# A nanobody against Gar1, side chain by side chain

The target is Gar1, a protein of the H/ACA RNA-protein complex, here from an archaeon of the TACK group.

Target sequence: MKKLGIVLHKAKSGNIVVKGTEFFKPSLQVYDEKGKRVGFVIETFGPVASPYILVKPTTDRVRKLIGKTLYVKEVADSVEGKGN

The site includes the target's strand from Ile42 to Phe45 and the following loop, Gly46 to Val48. Around them lie His9, Val17, Phe23 and Tyr52, among others.

The binder is a nanobody, numbered sequentially along its chain rather than by an antibody convention.

Starting design: QVQLVESGGGLVQAGGSLRLACIASGRPLSTYHVAWFRQAPGKEREFVAAIIAGVDLSYYGESVKGRFTISRDNAKNTVYLQMNRLKPEDTAVYFCAARRPGSYPDDLPEYYEFWGQGTQVTVSS

Here is the predicted structure of the unmutated complex.
């Protein structure tokens, strides 16, 4: 599991804002520290050095995620030479 | 195809305030990431502030943090930059820029597709 970042807050849309250190592709599945699926990446934005990641939750327990670290699974096409 | 026009620039004494406006036509700015950049003579374009589509998030370049505030008025299709406690080093041409959402940085000008013409801000000591 690769660290996505730390949950800052819930946006008015219901999506979660995560503070991370790198950019992630849309649609990546997002997991909590116990490996439970909690959502998926919508977009990464913000400063190149310290981006924010927007996550659409697939769980009702969004408030329990605030302050928690979230993760993505490392996939082969995300770490090395990839087809398009 | 969004067109952007900046206004509100001018001459102001150090310590003063100005409010810049980025007025859009063609498309709603609410669906774009919008940023202000500035360029002083002989220098590279510098990130000033951004306001993000779809979330309540704004952030600032270190040199303006605490003095400048970016905001959005969707009814007027306008993004503002409130500049307080201006310093001579804030003297520059200020540009409004917009980009579509996507997994791209907001503080790098090469990712912005639409640009205004710029408005001059001059801060005298």
């Amino acid at each position: 599991m690769k660290k996505l970042g730390i949950v800052l807050h819930k946006a008015k849309s219901g999506n979660i804002v995560v503070k991370g250190t790198e950019f992630f592709k849309p649609s990546l599945q997002v997991y909590d520290e116990k490996g439970k699926r909690v959502g998926f990446v919508i977009e990464t934005f913000g400063p190149v050095a310290s981006p924010y990641i927007l996550v659409k939750p697939t769980t009702d327990r969004v408030r329990k995620l605030i302050g928690k670290t979230l993760y993505v699974k490392e996939v082969a096409d995300s770490v090395e030479g990839k087809g398009n | 195809q969004v067109q952007l026009v900046e206004s509100g620039g001018g001459l102001v004494q150090a310590g003063g305030s100005l409010r810049l406006a980025c007025i859009a036509s063609g498309r709603p700015l609410s669906t774009y990431h919008v940023a202000w950049f500035r360029q002083a003579p002989g220098k590279e374009r510098e990130f000033v502030a951004a306001i993000i589509a779809g979330v309540d998030l704004s952030y600032y370049g270190e040199s303006v943090k605490g003095r400048f505030t970016i905001s959005r008025d969707n009814a007027k299709n306008t993004v503002y930059l409130q500049m307080n406690r201006l310093k001579p080093e804030d003297t520059a041409v200020y540009f409004c820029a917009a980009r579509r959402p996507g997994s791209y940085p907001d503080d790098l000008p090469e990712y912005y597709e639409f640009w205004g013409q710029g408005t001059q801000v001059t801060v005298s000591s």

All structures and binding outcomes here are computed predictions, not experimental measurements. Each design is compared with the baseline, the best design up to that point.

## CDR3 along the target's strand and loop

The first design changes binder aspartate 107 to leucine, and predicted affinity falls. Asp107 lies against the target's Pro47 and hydrogen-bonds to the backbone of Val48. With leucine, the complex cannot be placed reliably. Leucine's side chain cannot hydrogen-bond, which probably matters beside an exposed backbone. The starting design remains the baseline.

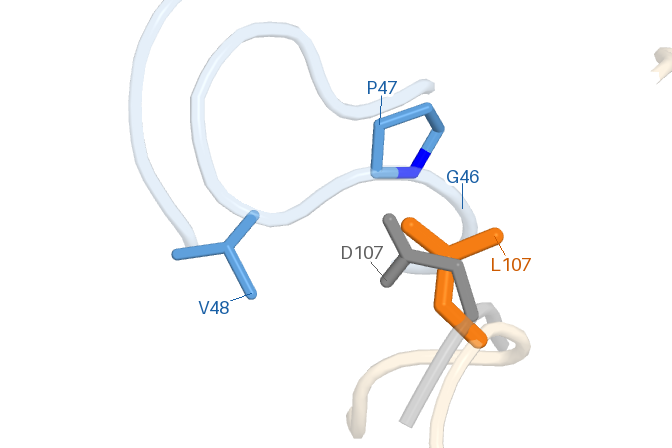
Aspartate 107 (old side chain, gray) to leucine (new side chain, orange), with the target's Gly46, Pro47 and Val48 in blue. Each close-up shows one of several predicted models, with close polar atoms joined by dashes; some don't hold up in repeat predictions, and the text doesn't count them.

Changing tyrosine 104 to arginine and aspartate 106 to asparagine is predicted to be beneficial, and this becomes the baseline. Position 104 keeps its backbone pairing with the target's Thr44, and position 106 its hydrogen bonds to Gly46. Elsewhere, binder His33 and Val55 lose contact with the target's Phe45 and Ala11, respectively. The contacts do not explain the gain, and neither change can be credited alone.

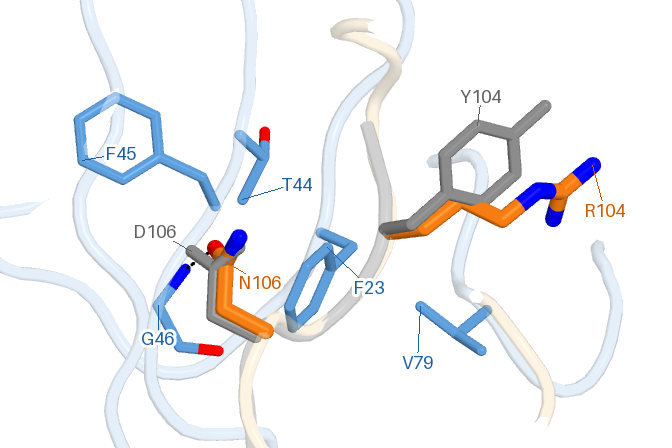
Tyrosine 104 to arginine and aspartate 106 to asparagine, near the target's Phe23, Thr44 and Gly46.

With proline 105 to serine and asparagine 106 to phenylalanine, predicted binding is much weaker, and no reliable arrangement of the complex emerges. In the baseline, Pro105 rests on the target's Phe23 and Val48, while Asn106 bonds to Gly46. Serine offers less nonpolar surface, and phenylalanine puts a bulky ring where a small polar group was. Either could be responsible, and both are dropped.

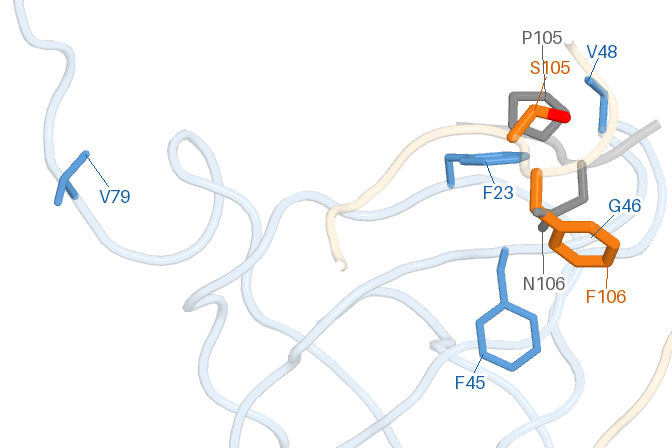
Proline 105 to serine and asparagine 106 to phenylalanine, near the target's Phe23, Gly46 and Val48.

The next design changes asparagine 106 to aspartate, aspartate 107 to proline and tyrosine 111 to serine. Predicted affinity falls, so the baseline stands. Pro107 touches the target's Gly46 and Pro47 but lacks the hydrogen bond to Val48, and position 106 loses its backbone pairing with Gly46. Position 111 has no persistent contact either way. A new salt bridge from binder Arg99 to the target's Glu43 apparently does not compensate. Proline, like leucine, removes the polar group at 107, though its effect is not isolated.

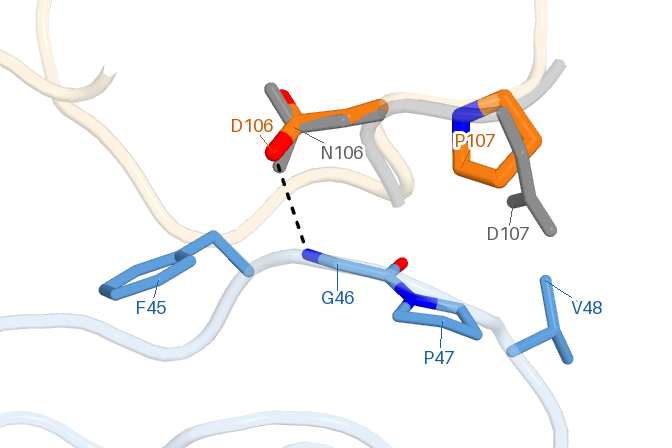
Asparagine 106 to aspartate and aspartate 107 to proline, beside the target's Gly46, Pro47 and Val48.

## CDR2 and the middle of CDR3

Aspartate 56 to threonine, together with asparagine 106 to glutamine, is expected to reduce affinity sharply. The model finds no dependable binding arrangement, and the pair is discarded. In the baseline, Asp56 only grazes the target's Lys12, whereas Asn106 is closely bonded to Gly46. That makes the longer glutamine a suspect, but threonine may contribute.

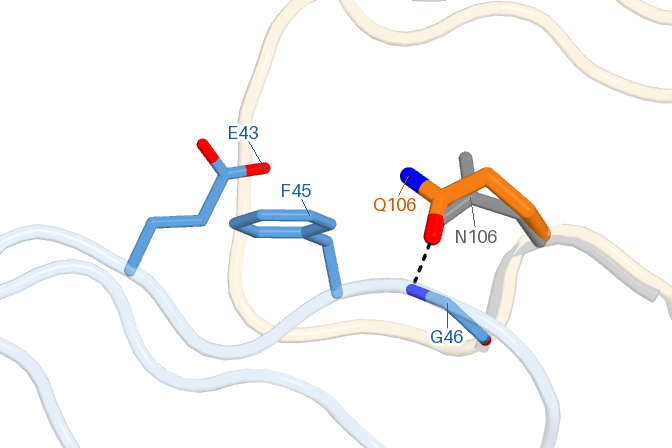
Asparagine 106 to glutamine, with the target's Glu43, Phe45 and Gly46.

Proline 105 to tyrosine, on its own, is predicted to be deleterious and is not kept. The ring retains proline's contacts with the target's Phe23 and Val48 and reaches Pro47 and Pro51 as well. However, binder Ser103 loses its hydrogen bond to the target's Phe24 backbone and its packing against Thr44, and binder Val55 leaves the target's Leu54. In this setting, the larger ring seems to gain surface at the expense of other residues.

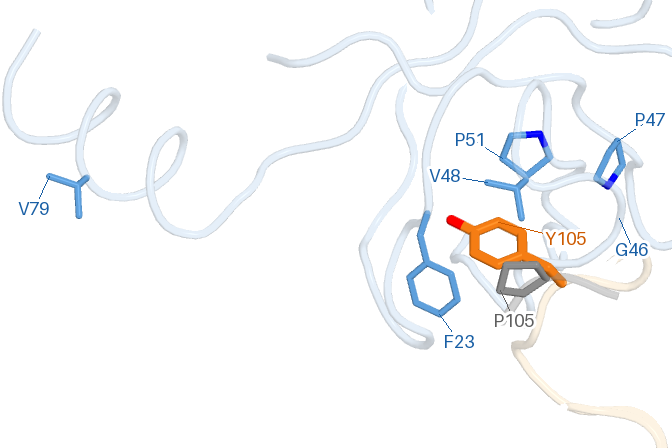
Proline 105 to tyrosine, among the target's Phe23, Pro47, Val48 and Pro51.

When tyrosine 59 to tryptophan, arginine 104 to glycine and proline 105 to tyrosine are combined, predicted affinity rises, giving a new baseline. Trp59 gives up tyrosine's hydrogen bond to the target's Gly46, but still covers Gly46 and Pro47 and adds Tyr52. Gly104 keeps the backbone pairing with the target's Thr44, and Tyr105 lies on Val48 and Pro51. Binder Val55, Leu57 and Ser103 gain the target's Val17, His9 and Phe23, respectively, while binder His33 loses its bond to Glu43.

Since Tyr105 alone was unfavorable, its partners evidently matter. Glycine may let the loop accommodate the ring, or tryptophan's broad face may supply the gain.

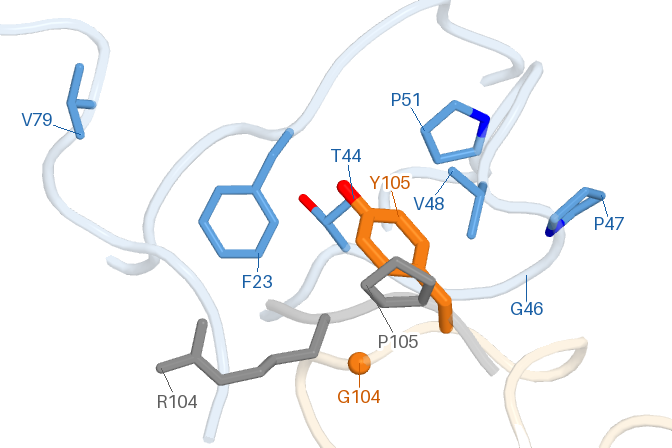
Arginine 104 to glycine and proline 105 to tyrosine, with the target's Phe23, Thr44, Val48 and Pro51.

Predicted binding is far weaker after glycine 104 to lysine, so glycine stays. The backbone pairing with the target's Thr44 survives, and binder His33 regains Glu43, although Leu57 loses the target's His9. These shifts hardly explain so large a loss. Arginine was acceptable here in an earlier baseline, so long, positive side chains are not excluded in general. The loop may need glycine's flexibility once Tyr105 is next door.

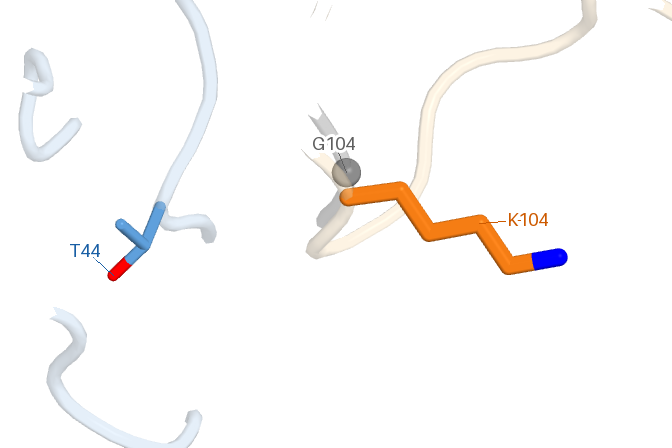
Glycine 104 to lysine, beside the target's Thr44.

## The rim of the interface

Tyrosine 111 to phenylalanine is predicted to be neutral, and the baseline is unchanged. Neither ring makes lasting contact with the target, so the hydroxyl appears to contribute little.

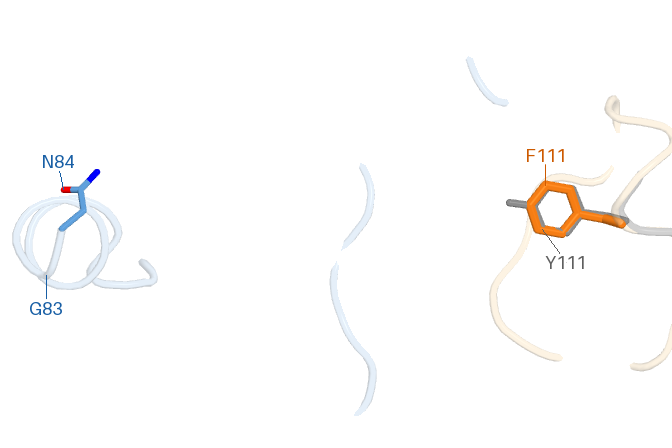
Tyrosine 111 to phenylalanine, with the target's Gly83 and Asn84.

Aspartate 56 to asparagine leaves predicted affinity about the same and is not adopted. Both side chains merely brush the target's His9. Position 56 formed a salt bridge with the target's Lys12 in the starting design, but its charge now seems dispensable.

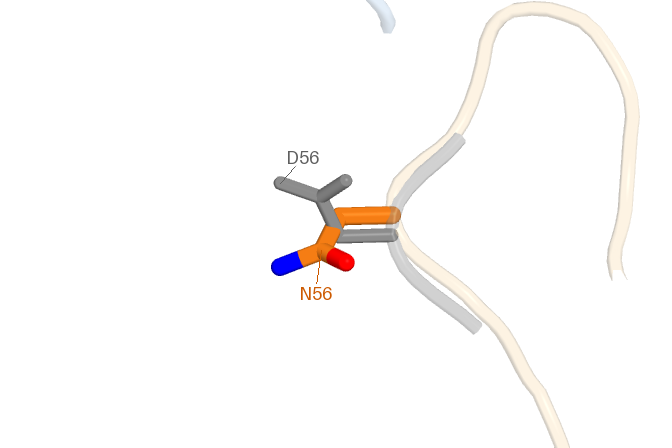
Aspartate 56 to asparagine, with no target residue near enough to be drawn.

## Around the target's Thr44, Phe45 and Gly46

Serine 103 to lysine with tyrosine 111 to valine is expected to reduce affinity greatly, and neither is retained. Ser103 sits against the target's Phe23 and hydrogen-bonds to the Thr44 backbone. Lys103 makes no stable contact, and neighboring Gly104 loses its own pairing with Thr44. Position 111 stays out of contact. Lysine probably cannot fit where the short serine does, although an indirect effect of valine remains possible.

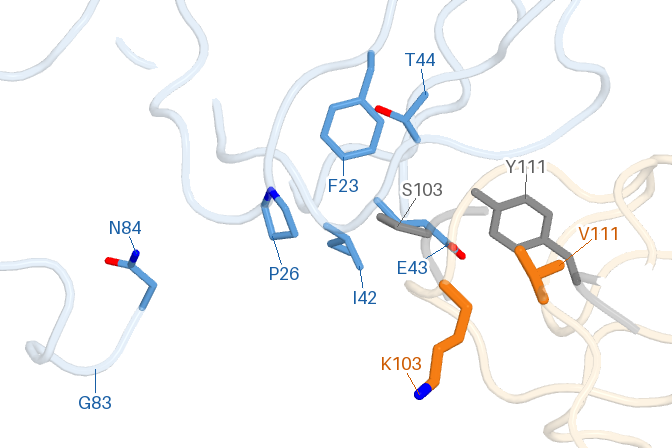
Serine 103 to lysine and tyrosine 111 to valine, with the target's Phe23, Thr44, Gly83 and Asn84.

For asparagine 106 to glutamine alone, predicted affinity falls, and asparagine stays. Glutamine makes the same hydrogen bonds to the target's Gly46, but the surroundings shift: binder Tyr105 trades the target's Pro51 for Pro47, and Leu57 loses His9, while His33 and Trp59 gain contacts. The extra methylene may keep the bonds only by displacing the loop.

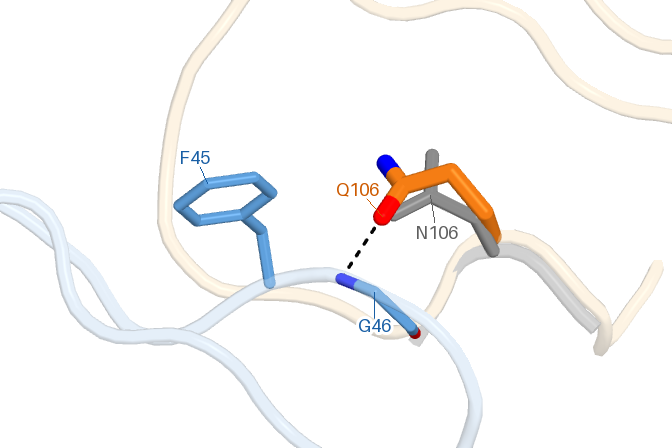
Asparagine 106 to glutamine, against the target's Phe45 and Gly46.

Leucine 57 to phenylalanine is predicted to be deleterious and is set aside. Leucine touches the target's His9, Phe45 and Tyr52. The ring keeps His9 and Tyr52 and gains Leu8 and Val17, but leaves Phe45, while binder Val55 loses Val17. It may be crowding its neighbor out, so a wider reach need not mean a better fit.

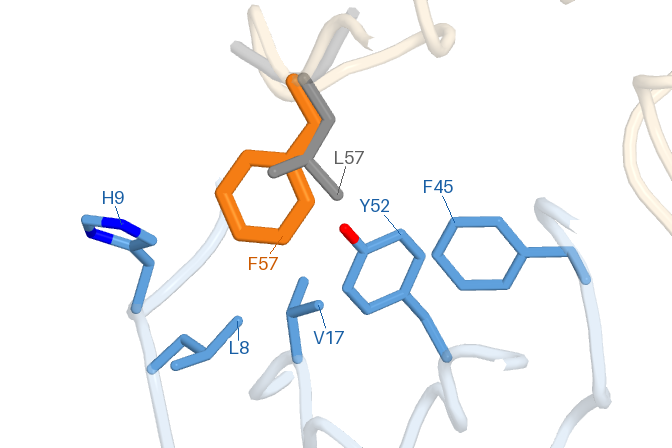
Leucine 57 to phenylalanine, among the target's Leu8, His9, Val17, Phe45 and Tyr52.

With serine 103 to alanine and tyrosine 111 to phenylalanine, predicted binding is much weaker, and the baseline holds. Ala103 loses the contact with the target's Phe23 and the hydrogen bond to Thr44, and only skims Glu43 and Thr44. Phe111 remains out of contact and was neutral by itself on this baseline, which points to alanine. Together with the lysine design, this suggests that position 103 needs both small size and a hydroxyl.

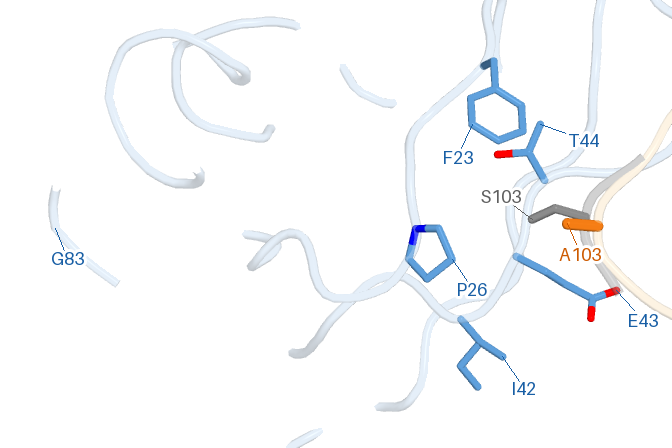
Serine 103 to alanine, near the target's Phe23, Glu43 and Thr44.

Isoleucine 52 to proline is expected to enhance affinity greatly, and it enters the baseline. Both residues lie against the target's Phe45. With proline, binder Val55 and Trp59 also reach that ring, and His33 regains its hydrogen bond to the target's Glu43, although Tyr105 loses Pro51. Proline is compact and restricts the backbone, so it may shape CDR2 to close around Phe45.

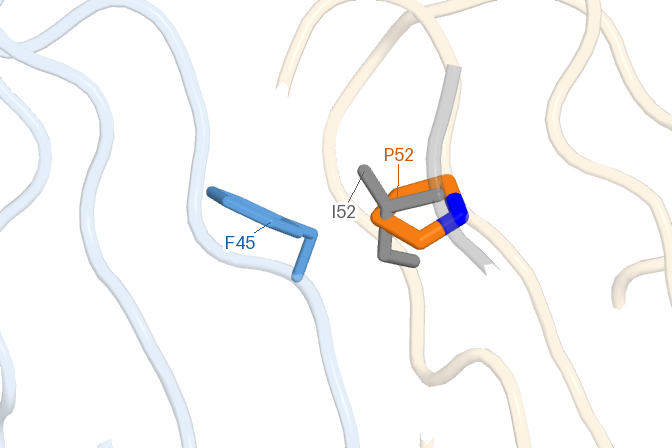
Isoleucine 52 to proline, against the target's Phe45.

## The two ends of the site

Aspartate 56 to phenylalanine plus leucine 108 to isoleucine is predicted to be neutral, and the pair is not carried forward. Before and after, position 56 has only glancing contact with the target's His9, and position 108 with Val48. Extra nonpolar surface probably does little where there is so little to bury it against.

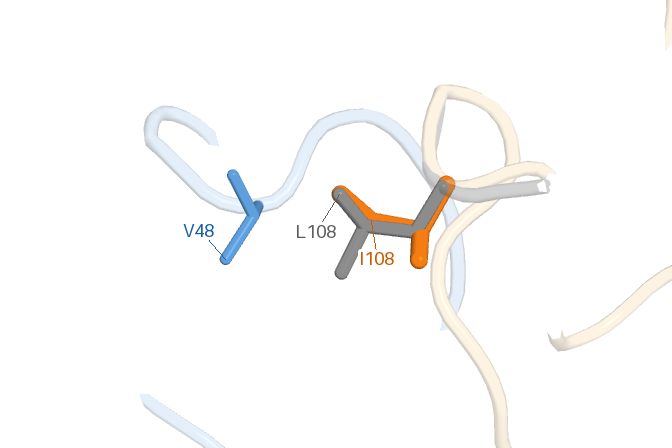
Leucine 108 to isoleucine, beside the target's Val48.

After asparagine 106 to aspartate, predicted affinity is essentially unchanged, and asparagine remains. Aspartate keeps the same packing and hydrogen bonds with the target's Gly46. The two side chains are nearly the same size, so, given the glutamine result, length appears to matter more here than charge.

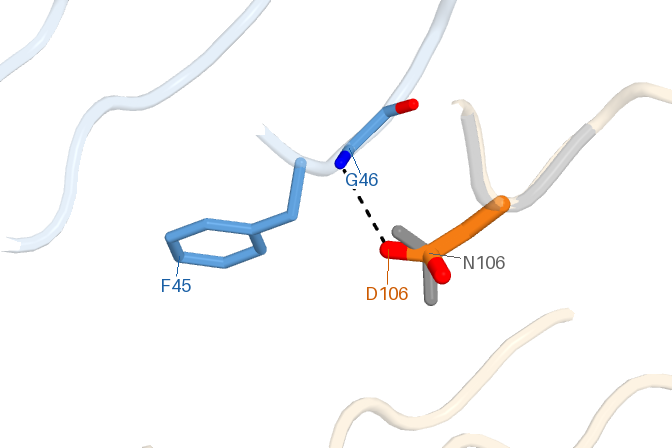
Asparagine 106 to aspartate, with the target's Phe45 and Gly46.

## What the Gar1 surface asks for

The best design overall is the one that introduced Pro52, and it also carries Trp59, Gly104, Tyr105 and Asn106. Its interface is modelled with confidence, and its predicted binding is much stronger than the starting design's.

Final design: QVQLVESGGGLVQAGGSLRLACIASGRPLSTYHVAWFRQAPGKEREFVAAIPAGVDLSWYGESVKGRFTISRDNAKNTVYLQMNRLKPEDTAVYFCAARRPGSGYNDLPEYYEFWGQGTQVTVSS

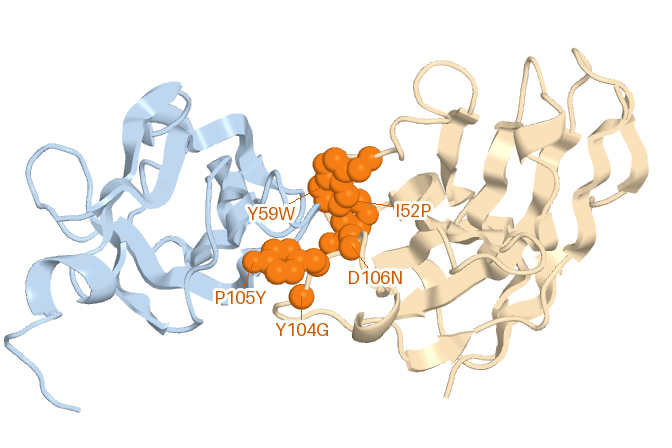
The final complex, with the target in pale blue, the binder in pale orange and side chains that differ from the start as orange spheres.

The predictions favor a CDR3 that follows the target's backbone from Glu43 to Val48, hydrogen-bonding through binder Gly102, Ser103, Gly104, Asn106 and Asp107. Short polar side chains suit this stretch: serine at 103, asparagine or aspartate at 106, and aspartate at 107. Tyr105 covers the target's Val48, but is favored only in the company of Gly104 and Trp59.

They also favor a close nonpolar fit around the target's Phe45 and Tyr52, supplied by binder Pro52, Val55, Leu57 and Trp59, with His33 touching Phe45 and bonding to Glu43. Pro52 gives the clearest gain from a single change. Binder positions 56, 108 and 111 appear to offer little.

The predictions argue against longer side chains at binder positions 103 and 106, removing the polar group at 103 or 107, lysine at 104 beside Tyr105, and phenylalanine at 57.